Designing an antibody Fv against Hfq

Target, the RNA-binding protein Hfq from Alphaproteobacteria: MDSHNVQDVFLSHLHTKRTPVTVFLMNGIRLLGTIDSFDKFSLVLRRDRHSQIVYKHTISTIVPLTVVQLFERQGSPQQGRTLSLRS

Starting heavy (HC) and light (LC) variable domains, each numbered sequentially: VH: QVQLQESGPGLVKPSETLSVTCTVSGGSISSALTSWGWIRQPPGKGLEWIGSIYNTRKPNYNPSLKSRVTISVDTSKNQFSLKLSSVTAADTAVYYCARGVYVDSDYPFIIISSGFAHWGQGTLVTVSS VL: DIQMTQSPSTLSASVGDSVTITCRASQSISNNLAWYQQKPGKAPKLLIYKASSLQSGVPSRFSGSGSGTEFTLTISSLQPDDFATYYCQQLYGYPYTFGQGTKLEIK

This is the structural model for those sequences.
């Protein structure tokens, strides 16, 4: 709706692109998922077949797993999540 | 195989800036779910975490060094660097770069660090007149 | 900062023995704990992550346990290659502090 809001532009882009994100909570917990929906106060993270509401006031930072260029259509490739330890 | 190699001057004068660069091969510095860290070890002593960068974002630093330390990334060279300003003899150490990944925890959505599985061989930096 | 205290500081043992090294956190870190082995002149080697998960390529005689504030590394049937210094590291919160180390020496 309001495209001048930096937060809404950022979240809408991540939602539309289905970009996996790491959500850093204020307490240091890190959540991995995609943004399924959001409103003024909250967002819904999806991962596999699970969903979780996260209230925006608990969020410190949202970090996309791949490089995000808000104004480019040739965005970073979306790799499958790899959560294994490698040596 | 991901490999890390430290490089930089082995001798630094007191009050100057220590600089070490880590060159990453066999993988990308921009890899998802990856943390790039600097750890040091004074001769005969234990390990000290200096700081880390997650996914080329803003670094996190050990508070004991925060006013003097900068970690930066050069994605075009596949490198990340450590600068430590205003050094004293207490900063003499072997400096390691290391790579760690984030893995699933026991709780849905939550990811946690798996520690540092890949290390450079280390480079000794001596602070001496 | 979360302090990590290892005990003992030095441990003497013979080939074939089983030993346990402990690591205590000053506050709960859940299972956010890694164990490393380091030999003189070498970089640390990751052994255990998430308190009990064995890193790929590490022999099964190494095992980790614990949660909260108390953690152990157990090495069963010691081999000559196991005489080294061992470090724990908490990865719950910044700064990612290490224990002071435990030197495992041949008796």
């Amino acid at each position: 709706m309001d495209s001048h809001n930096v937060q809404d532009v950022f979240l809408s882009h991540l939602h539309t692109k289905r970009t996996p994100v790491t959500v850093f909570l204020m307490n240091g917990i890190r959540l991995l998922g995609t943004i399924d929906s959001f409103d003024k106060f909250s967002l819904v993270l999806r991962r596999d077949r699970h969903s979780q509401i996260v209230y925006k006031h608990t969020i410190s930072t949202i970090v996309p797993l791949t490089v995000v260029q808000l104004f480019e259509r040739q965005g970073s490739p979306q790799q499958g999540r790899t959560l294994s330890l490698r040596s | 195989q991901v490999q890390l190699q430290e490089s930089g001057p082995g001798l630094v004068k007191p009050s100057e800036t220590l600089s070490v660069t880590c060159t990453v091969s066999g993988g990308s510095i921009s890899s998802a779910l990856t943390s790039w860290g600097w750890i040091r070890q004074p001769p005969g002593k234990g390990l000290e975490w200096i700081g880390s960068i997650y996914n080329t974002r803003k670094p996190n630093y050990n508070p004991s060094l925060k006013s003097r330390v900068t970690i930066s990334v050069d994605t075009s060279k596949n490198q990340f660097s450590l600068k430590l300003s205003s050094v004293t003899a207490a900063d003499t150490a072997v400096y390691y770069c290391a790579r760690g990944v984030y893995v699933d925890s026991d709780y849905p959505f939550i990811i946690i660090s798996s520690g540092f599985a890949h290390w450079g061989q280390g480079t000794l930096v001596t602070v001496s007149s | 900062d979360i302090q990590m205290t290892q005990s003992p500081s030095t441990l003497s043992a013979s080939v074939g023995d089983s030993v346990t090294i402990t690591c205590r956190a000053s506050q709960s870190i859940s299972n956010n704990l890694a164990w490393y082995q380091q030999k003189p002149g070498k970089a640390p080697k990751l052994l255990i992550y998430k308190a009990s998960s064995l890193q790929s390529g590490v022999p099964s005689r190494f095992s980790g346990s614990g949660s909260g504030t108390e953690f152990t590394l157990t090495i069963s049937s010691l081999q000559p290659d196991d005489f080294a210094t061992y470090y724990c590291q908490q990865l719950y919160g910044y700064p990612y502090t290490f224990g002071q180390g435990t030197k495992l020496e041949i008796k």

Every structure and binding outcome here is computed rather than measured.

Round 1. HC S30 (CDR-H1) and K58 (CDR-H2) have no lasting contact with Hfq. If we swap in HC S30->T + K58->Y, does the binder hold on any differently? Result: Yes, it is predicted to hold better, and this becomes the working design. T30 makes no contact, but Y58 lies against Hfq F24, T61 and V63. The pose shifts, and HC Y102 and LC Y94 lose hydrogen bonds to Hfq R30. A ring covering this largely nonpolar patch plausibly outweighs that loss.

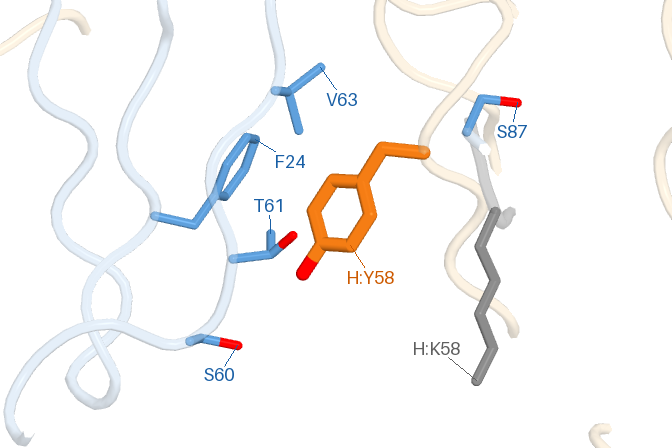
HC K58->Y near Hfq F24, T61 and V63, with the old side chain gray, the new one orange and target residues blue. The close-ups each come from a single predicted structure, whose polar contacts are dashed; the discussion ignores those that don't recur across predictions.

Round 2. HC Y54 (CDR-H2) hydrogen-bonds to Hfq T22 and touches T22, F24 and V63; Y58 covers its patch, and LC I29 makes no contact. Does HC Y54->F + Y58->K + LC I29->V bring stronger binding? Result: No, predicted binding weakens. F54 retains only nonpolar contact with Hfq T22 and F24, while K58 and V29 stay clear. The pose shifts and the bonds to Hfq R30 return, apparently without making up for the uncovered surface.

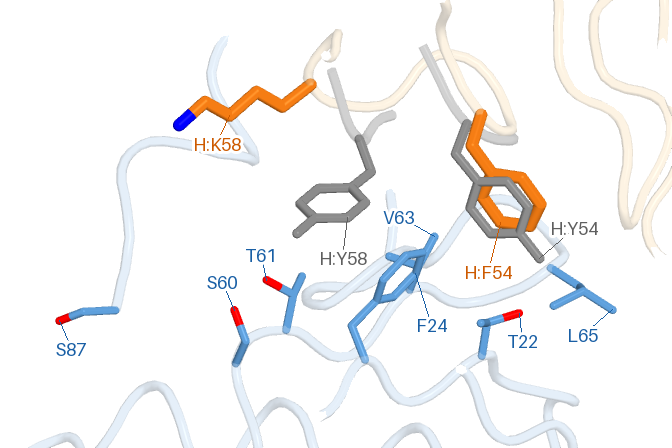
HC Y54->F + Y58->K near Hfq T22, F24, T61 and V63.

Round 3. HC Y54 still bonds to Hfq T22, and G100 (CDR-H3) touches no target residue. Would you expect HC Y54->F + G100->A to destabilise the complex? Result: Yes, it is likely destabilised. F54 keeps its neighbours but lacks the bonding hydroxyl, and A100 makes no contact. HC N55 loses a bond to the Hfq L65 backbone, while HC Y102 gains one to R30. Alanine might restrict the loop, but the contacts leave the cause open.

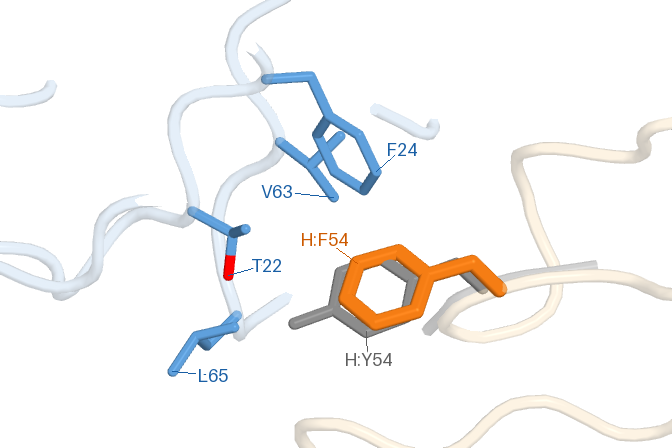
HC Y54->F near Hfq T22, F24 and V63.

Round 4. In CDR-H3, HC Y102 rests against Hfq R30 and D104 forms a salt bridge with Hfq R47. What does HC Y102->V + D104->Y do to binding? Result: It greatly impairs predicted binding. V102 only grazes Hfq R30. Y104 touches Hfq L32 and R47 and bonds to the L32 backbone, but cannot pair charges. Giving up a ring beside one arginine and an acid beside the other probably costs more than these contacts return.

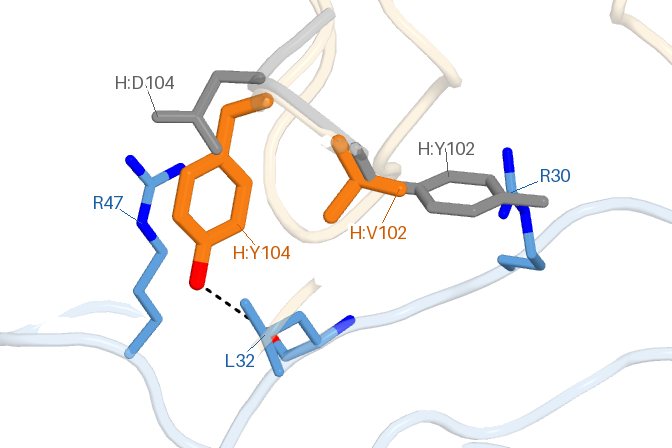
HC Y102->V + D104->Y near Hfq R30, L32 and R47.

Round 5. HC Y58 covers Hfq F24, T61 and V63, while I111 (CDR-H3) touches Hfq R30 and L32 and pairs backbones with R30. What happens with HC Y58->D + I111->R? Result: Predicted binding deteriorates sharply. The binder can no longer be placed reliably, so its contacts are unknown. Both replacements bring charge to nonpolar contacts, and R111 might also repel Hfq R30.

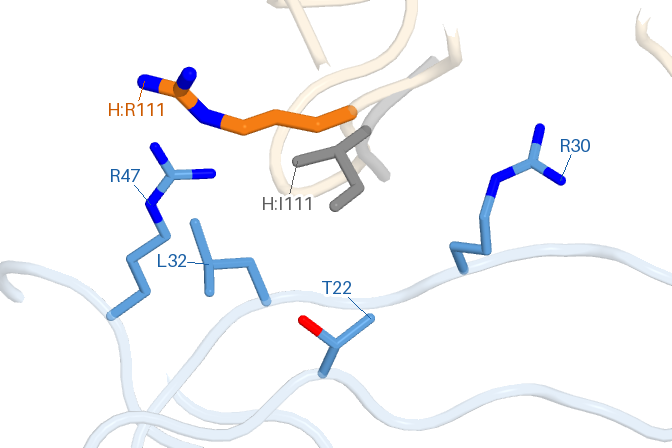
HC I111->R, overlaid on the earlier pose, near Hfq R30 and L32.

Round 6. HC R57 (CDR-H2) bonds to the backbone of Hfq P64, L65 and T66. HC F109 (CDR-H3) nestles among Hfq L31, L45, R46, R47, H50, S51 and Q52, pairing backbones with L32. Does HC R57->V + F109->Y change the binder's hold? Result: Yes, the modelled hold loosens. V57 merely brushes Hfq V63. Y109 bonds to the Hfq H50 and S51 backbone but leaves L45 and R46, suggesting that its hydroxyl prevents the ring from seating fully.

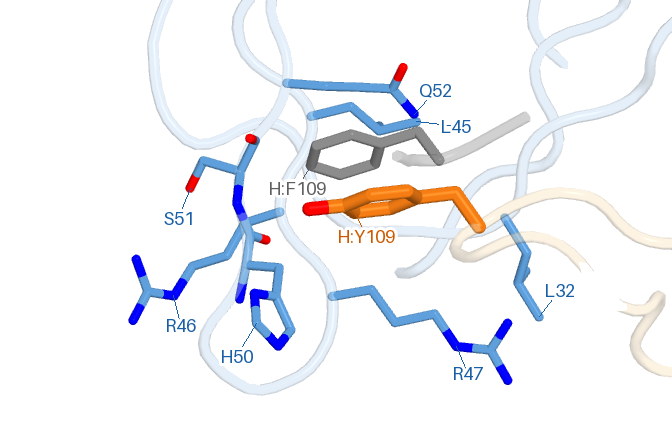
HC F109->Y near Hfq L45, R46, H50 and S51.

Round 7. HC Y58 lies on its patch, and LC N32 (CDR-L1) just reaches Hfq R30. Does HC Y58->H + LC N32->Q strengthen binding? Result: No, predicted binding about matches the working design, which stays. H58 covers the same Hfq residues, Q32 makes no lasting contact, and LC Y94 regains its bond to Hfq R30. A smaller ring seems adequate at HC 58.

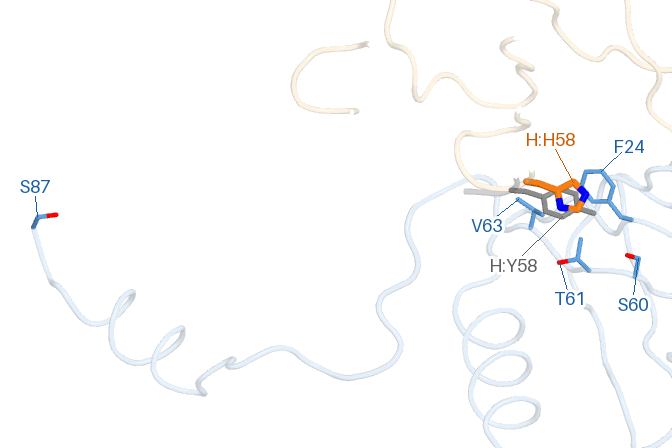
HC Y58->H near Hfq F24, T61 and V63.

Round 8. HC Y102 leans on Hfq R30, and F109 fills the pocket between Hfq L31 and Q52. Would you expect HC Y102->N + F109->Y to destabilise the complex? Result: Yes, it is predicted to be far less stable. N102 hydrogen-bonds to Hfq R30, and Y109 keeps its backbone pairing but otherwise touches only Hfq R47, H50 and Q52. A polar bond seems poor compensation for lost ring contact at both sites.

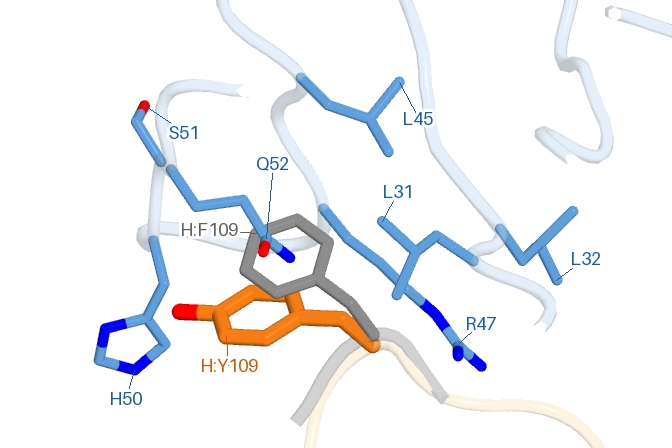
HC F109->Y near Hfq L31, L45, R47, H50 and Q52.

Round 9. HC Y54 bonds to Hfq T22 beside F24 and V63, while Y107 (CDR-H3) has no lasting contact. What does HC Y54->F + Y107->D do to binding? Result: It enhances predicted binding, and both replacements enter the working design. F54 keeps its neighbours without the bond, and D107 makes no contact. However, HC P108 now touches Hfq H50 and bonds through its backbone to R47. Since Y54->F also appears in weaker variants, D107 may be helping by repositioning the loop.

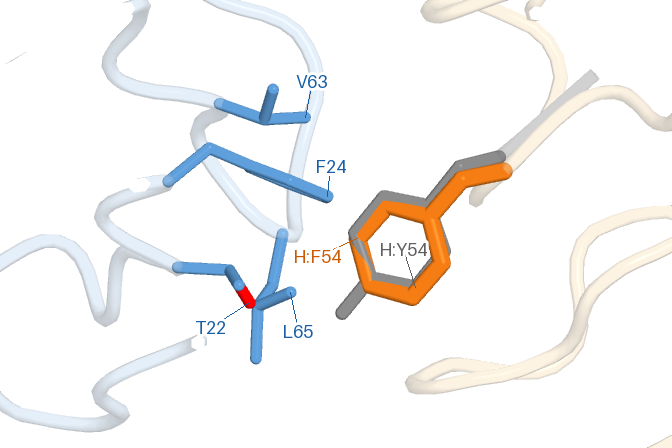
HC Y54->F near Hfq T22, F24 and V63.

Round 10. HC R57 now bonds to the Hfq P64 backbone; S35 (CDR-H1) and P59 (CDR-H2) do not engage the target. What happens with HC S35->D + R57->A + P59->T? Result: Binding probably improves, and all three are carried forward. A57 only skims Hfq V63, D35 and T59 make no contact, and LC N32 gains a hydrogen bond to Hfq R30. The contacts explain little here, though a more negative binder may suit this arginine-bearing surface.

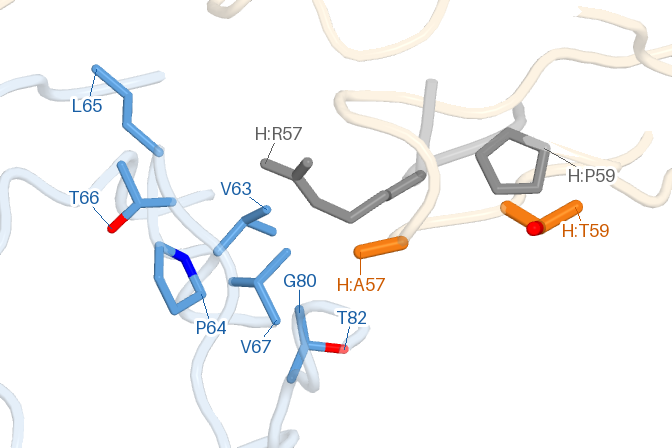
HC R57->A + P59->T near Hfq V63, P64 and L65.

Round 11. HC Y58 still covers Hfq F24, T61 and V63, and V101 (CDR-H3) makes no contact. If we swap in HC Y58->K + V101->D, does the hold change? Result: Not really; it is predicted to be much as before, and the working design stays. Unlike in round 2, K58 lies along the patch, where its hydrocarbon stem may stand in for the ring. D101 stays clear. HC N55 gains bonds to the Hfq P64 and L65 backbone, while LC N32 loses its bond.

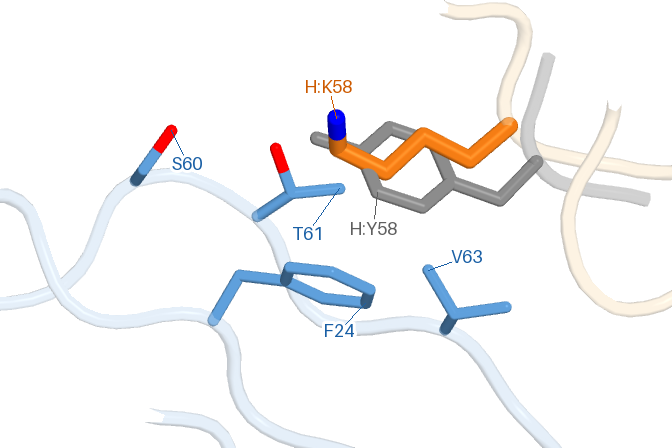
HC Y58->K near Hfq F24, T61 and V63.

Round 12. HC Y102 meets Hfq R30, and F109 occupies its pocket. Does HC Y102->E + F109->R bring stronger binding? Result: No, predicted binding weakens greatly. E102 forms a salt bridge with Hfq R30, but R109 keeps only the backbone pairing and contact with Hfq H50 and Q52. A positive charge probably fits badly in a pocket lined with leucines and arginines.

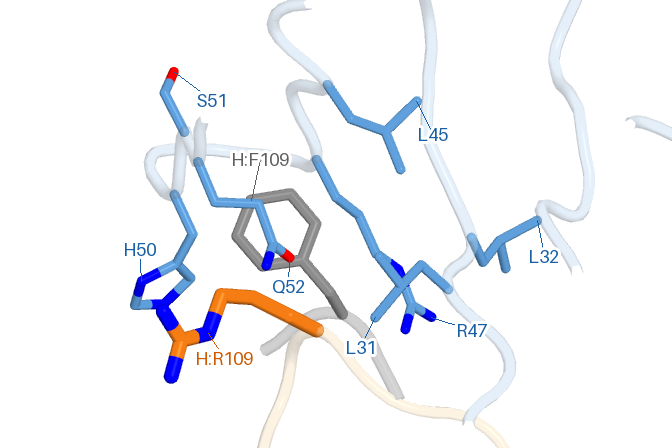
HC F109->R near Hfq L31, L45, R47, H50 and Q52.

Round 13. HC L33 (CDR-H1) touches Hfq L32 and L65, Y58 covers its patch, and P108 engages Hfq R47 and H50. Would you expect HC L33->E + Y58->R + P108->E to destabilise the complex? Result: Yes, the predicted destabilisation is large. E33 abandons the leucines for a bond to Hfq T22, and R58 bonds to Hfq T61 but leaves V63. E108 bonds to Hfq H50 but sits near the like-charged D48. Several LC bonds to Hfq R30 and N27 disappear as others form at R30. Lost nonpolar contact and repulsion may both contribute.

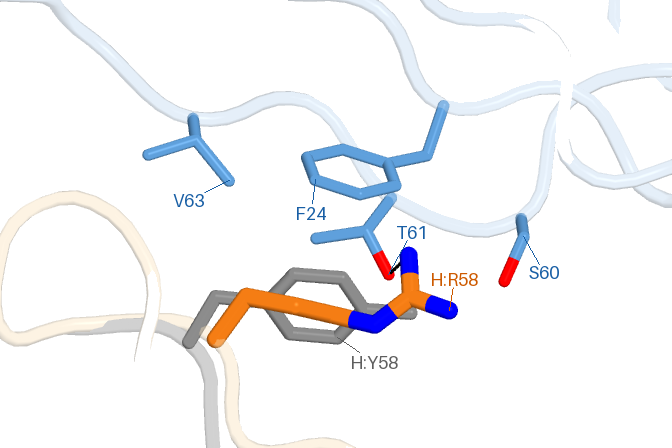
HC Y58->R near Hfq F24, T61 and V63.

Round 14. In CDR-H3, HC I110 touches Hfq I29, while I111 touches Hfq R30 and L32 and bonds to R30 through its backbone. What does HC I110->M + I111->V do to binding? Result: It impairs predicted binding. Both keep their neighbours, and the backbone pairing survives, though V111 loses a further bond to Hfq R30. Flexible methionine and shorter valine may fit this strand less snugly.

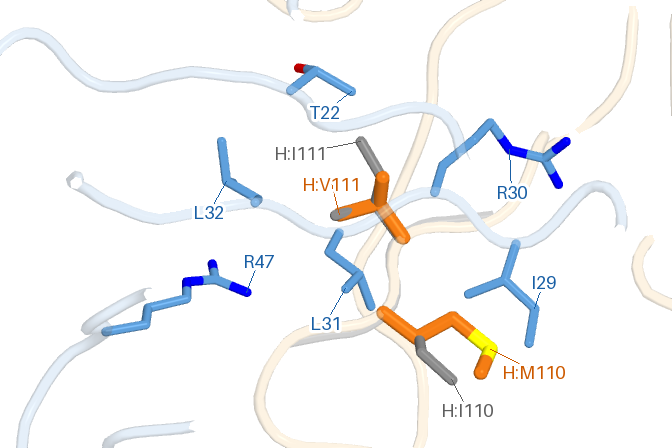
HC I110->M + I111->V near Hfq I29, R30 and L32.

Round 15. HC D104 pairs with Hfq R47, F109 fills its pocket, and LC Y96 (CDR-L3) grazes Hfq R30. What happens with HC D104->E + F109->Y + LC Y96->W? Result: Binding probably deteriorates a great deal. E104 preserves the salt bridge and W96 remains marginal, but the Y109 ring reaches only Hfq R47 and H50. HC A32 also leaves Hfq L65, and HC P108 leaves H50. The poorly filled pocket is the likeliest cause.

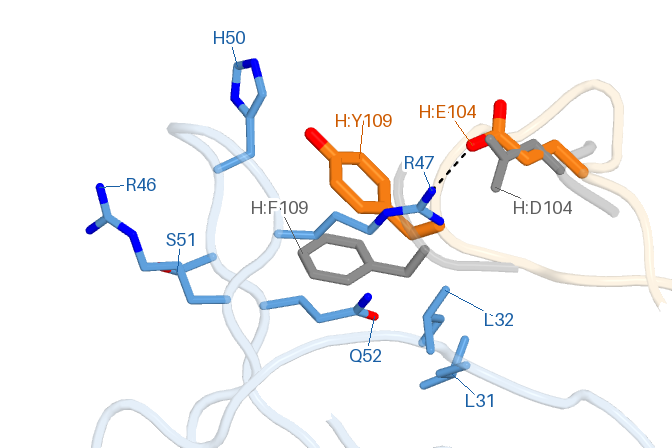
HC D104->E + F109->Y near Hfq L31, R47 and H50.

Round 16. HC A57 skims Hfq V63, and F109 lies deep in its pocket. If we swap in HC A57->D + F109->V, does the binder hold on differently? Result: Yes, it is predicted to hold far less well. D57 makes only glancing contacts. V109 keeps the backbone pairing but otherwise touches just Hfq Q52, suggesting that the pocket needs bulk as well as nonpolar character.

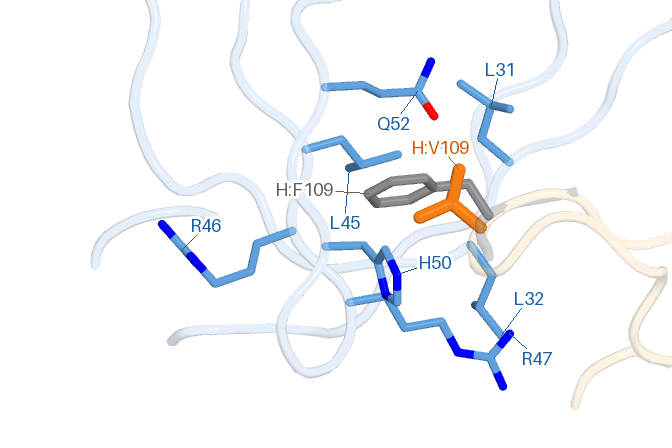
HC F109->V near Hfq L31, L45, R47 and Q52.

Round 17. HC Y58 covers its patch, D104 pairs with Hfq R47, and I110 touches Hfq I29. Does HC Y58->F + D104->S + I110->P strengthen binding? Result: No, predicted binding is much weaker. F58 keeps the same contacts, S104 offers Hfq R47 a hydrogen bond instead of a salt bridge, and P110 moves to Hfq L31. The lost charge pair and a proline within the pairing strand are both plausible causes.

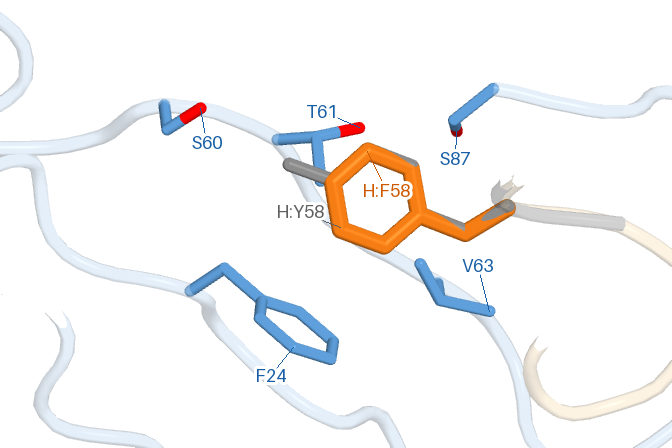
HC Y58->F near Hfq F24, T61 and V63.

The best design comes from round 10 and is predicted to bind far better than the start. It carries HC S30->T + S35->D + Y54->F + R57->A + K58->Y + P59->T + Y107->D: VH: QVQLQESGPGLVKPSETLSVTCTVSGGSITSALTDWGWIRQPPGKGLEWIGSIFNTAYTNYNPSLKSRVTISVDTSKNQFSLKLSSVTAADTAVYYCARGVYVDSDDPFIIISSGFAHWGQGTLVTVSS VL: DIQMTQSPSTLSASVGDSVTITCRASQSISNNLAWYQQKPGKAPKLLIYKASSLQSGVPSRFSGSGSGTEFTLTISSLQPDDFATYYCQQLYGYPYTFGQGTKLEIK

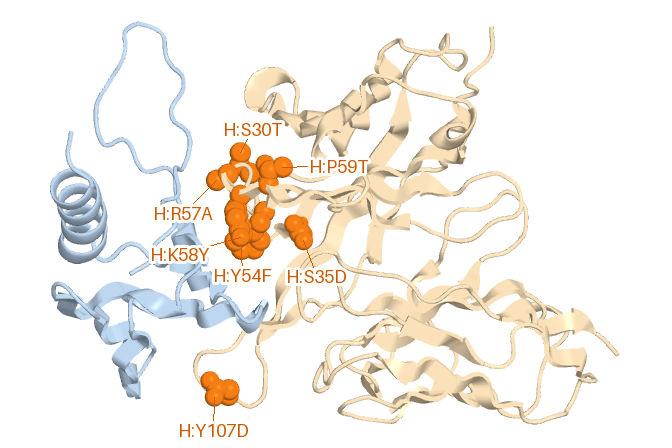
The final complex, with Hfq pale blue, the binder pale orange and the replaced side chains as orange spheres.

What does Hfq want from a binder? The predictions favor a CDR-H3 that pairs backbones with Hfq R30 and L32 and places HC F109 in the pocket formed by Hfq L31, L45 to R47 and H50 to Q52. Every variant with tyrosine, arginine or valine there fares worse. They also favor isoleucines at HC 110 and 111, a ring at HC 102 against Hfq R30, and an acid at HC 104 facing Hfq R47. HC P108 adds contact at Hfq R47 and H50, while LC N32, L91 and Y92 bond around Hfq R30 and N27.

Alongside, the predictions favor nonpolar cover: HC L33 on Hfq L32 and L65, HC F54 on Hfq T22, F24 and V63, and HC Y58 on Hfq F24, T61 and V63, where histidine or lysine can also serve in some settings. Acids appear tolerated at HC 35 and 107, which make no direct contact. Avoid trading nonpolar contact for isolated polar bonds, or placing like charges near Hfq R30, R47 or D48. Because replacements always come in groups, each single-position preference remains an inference.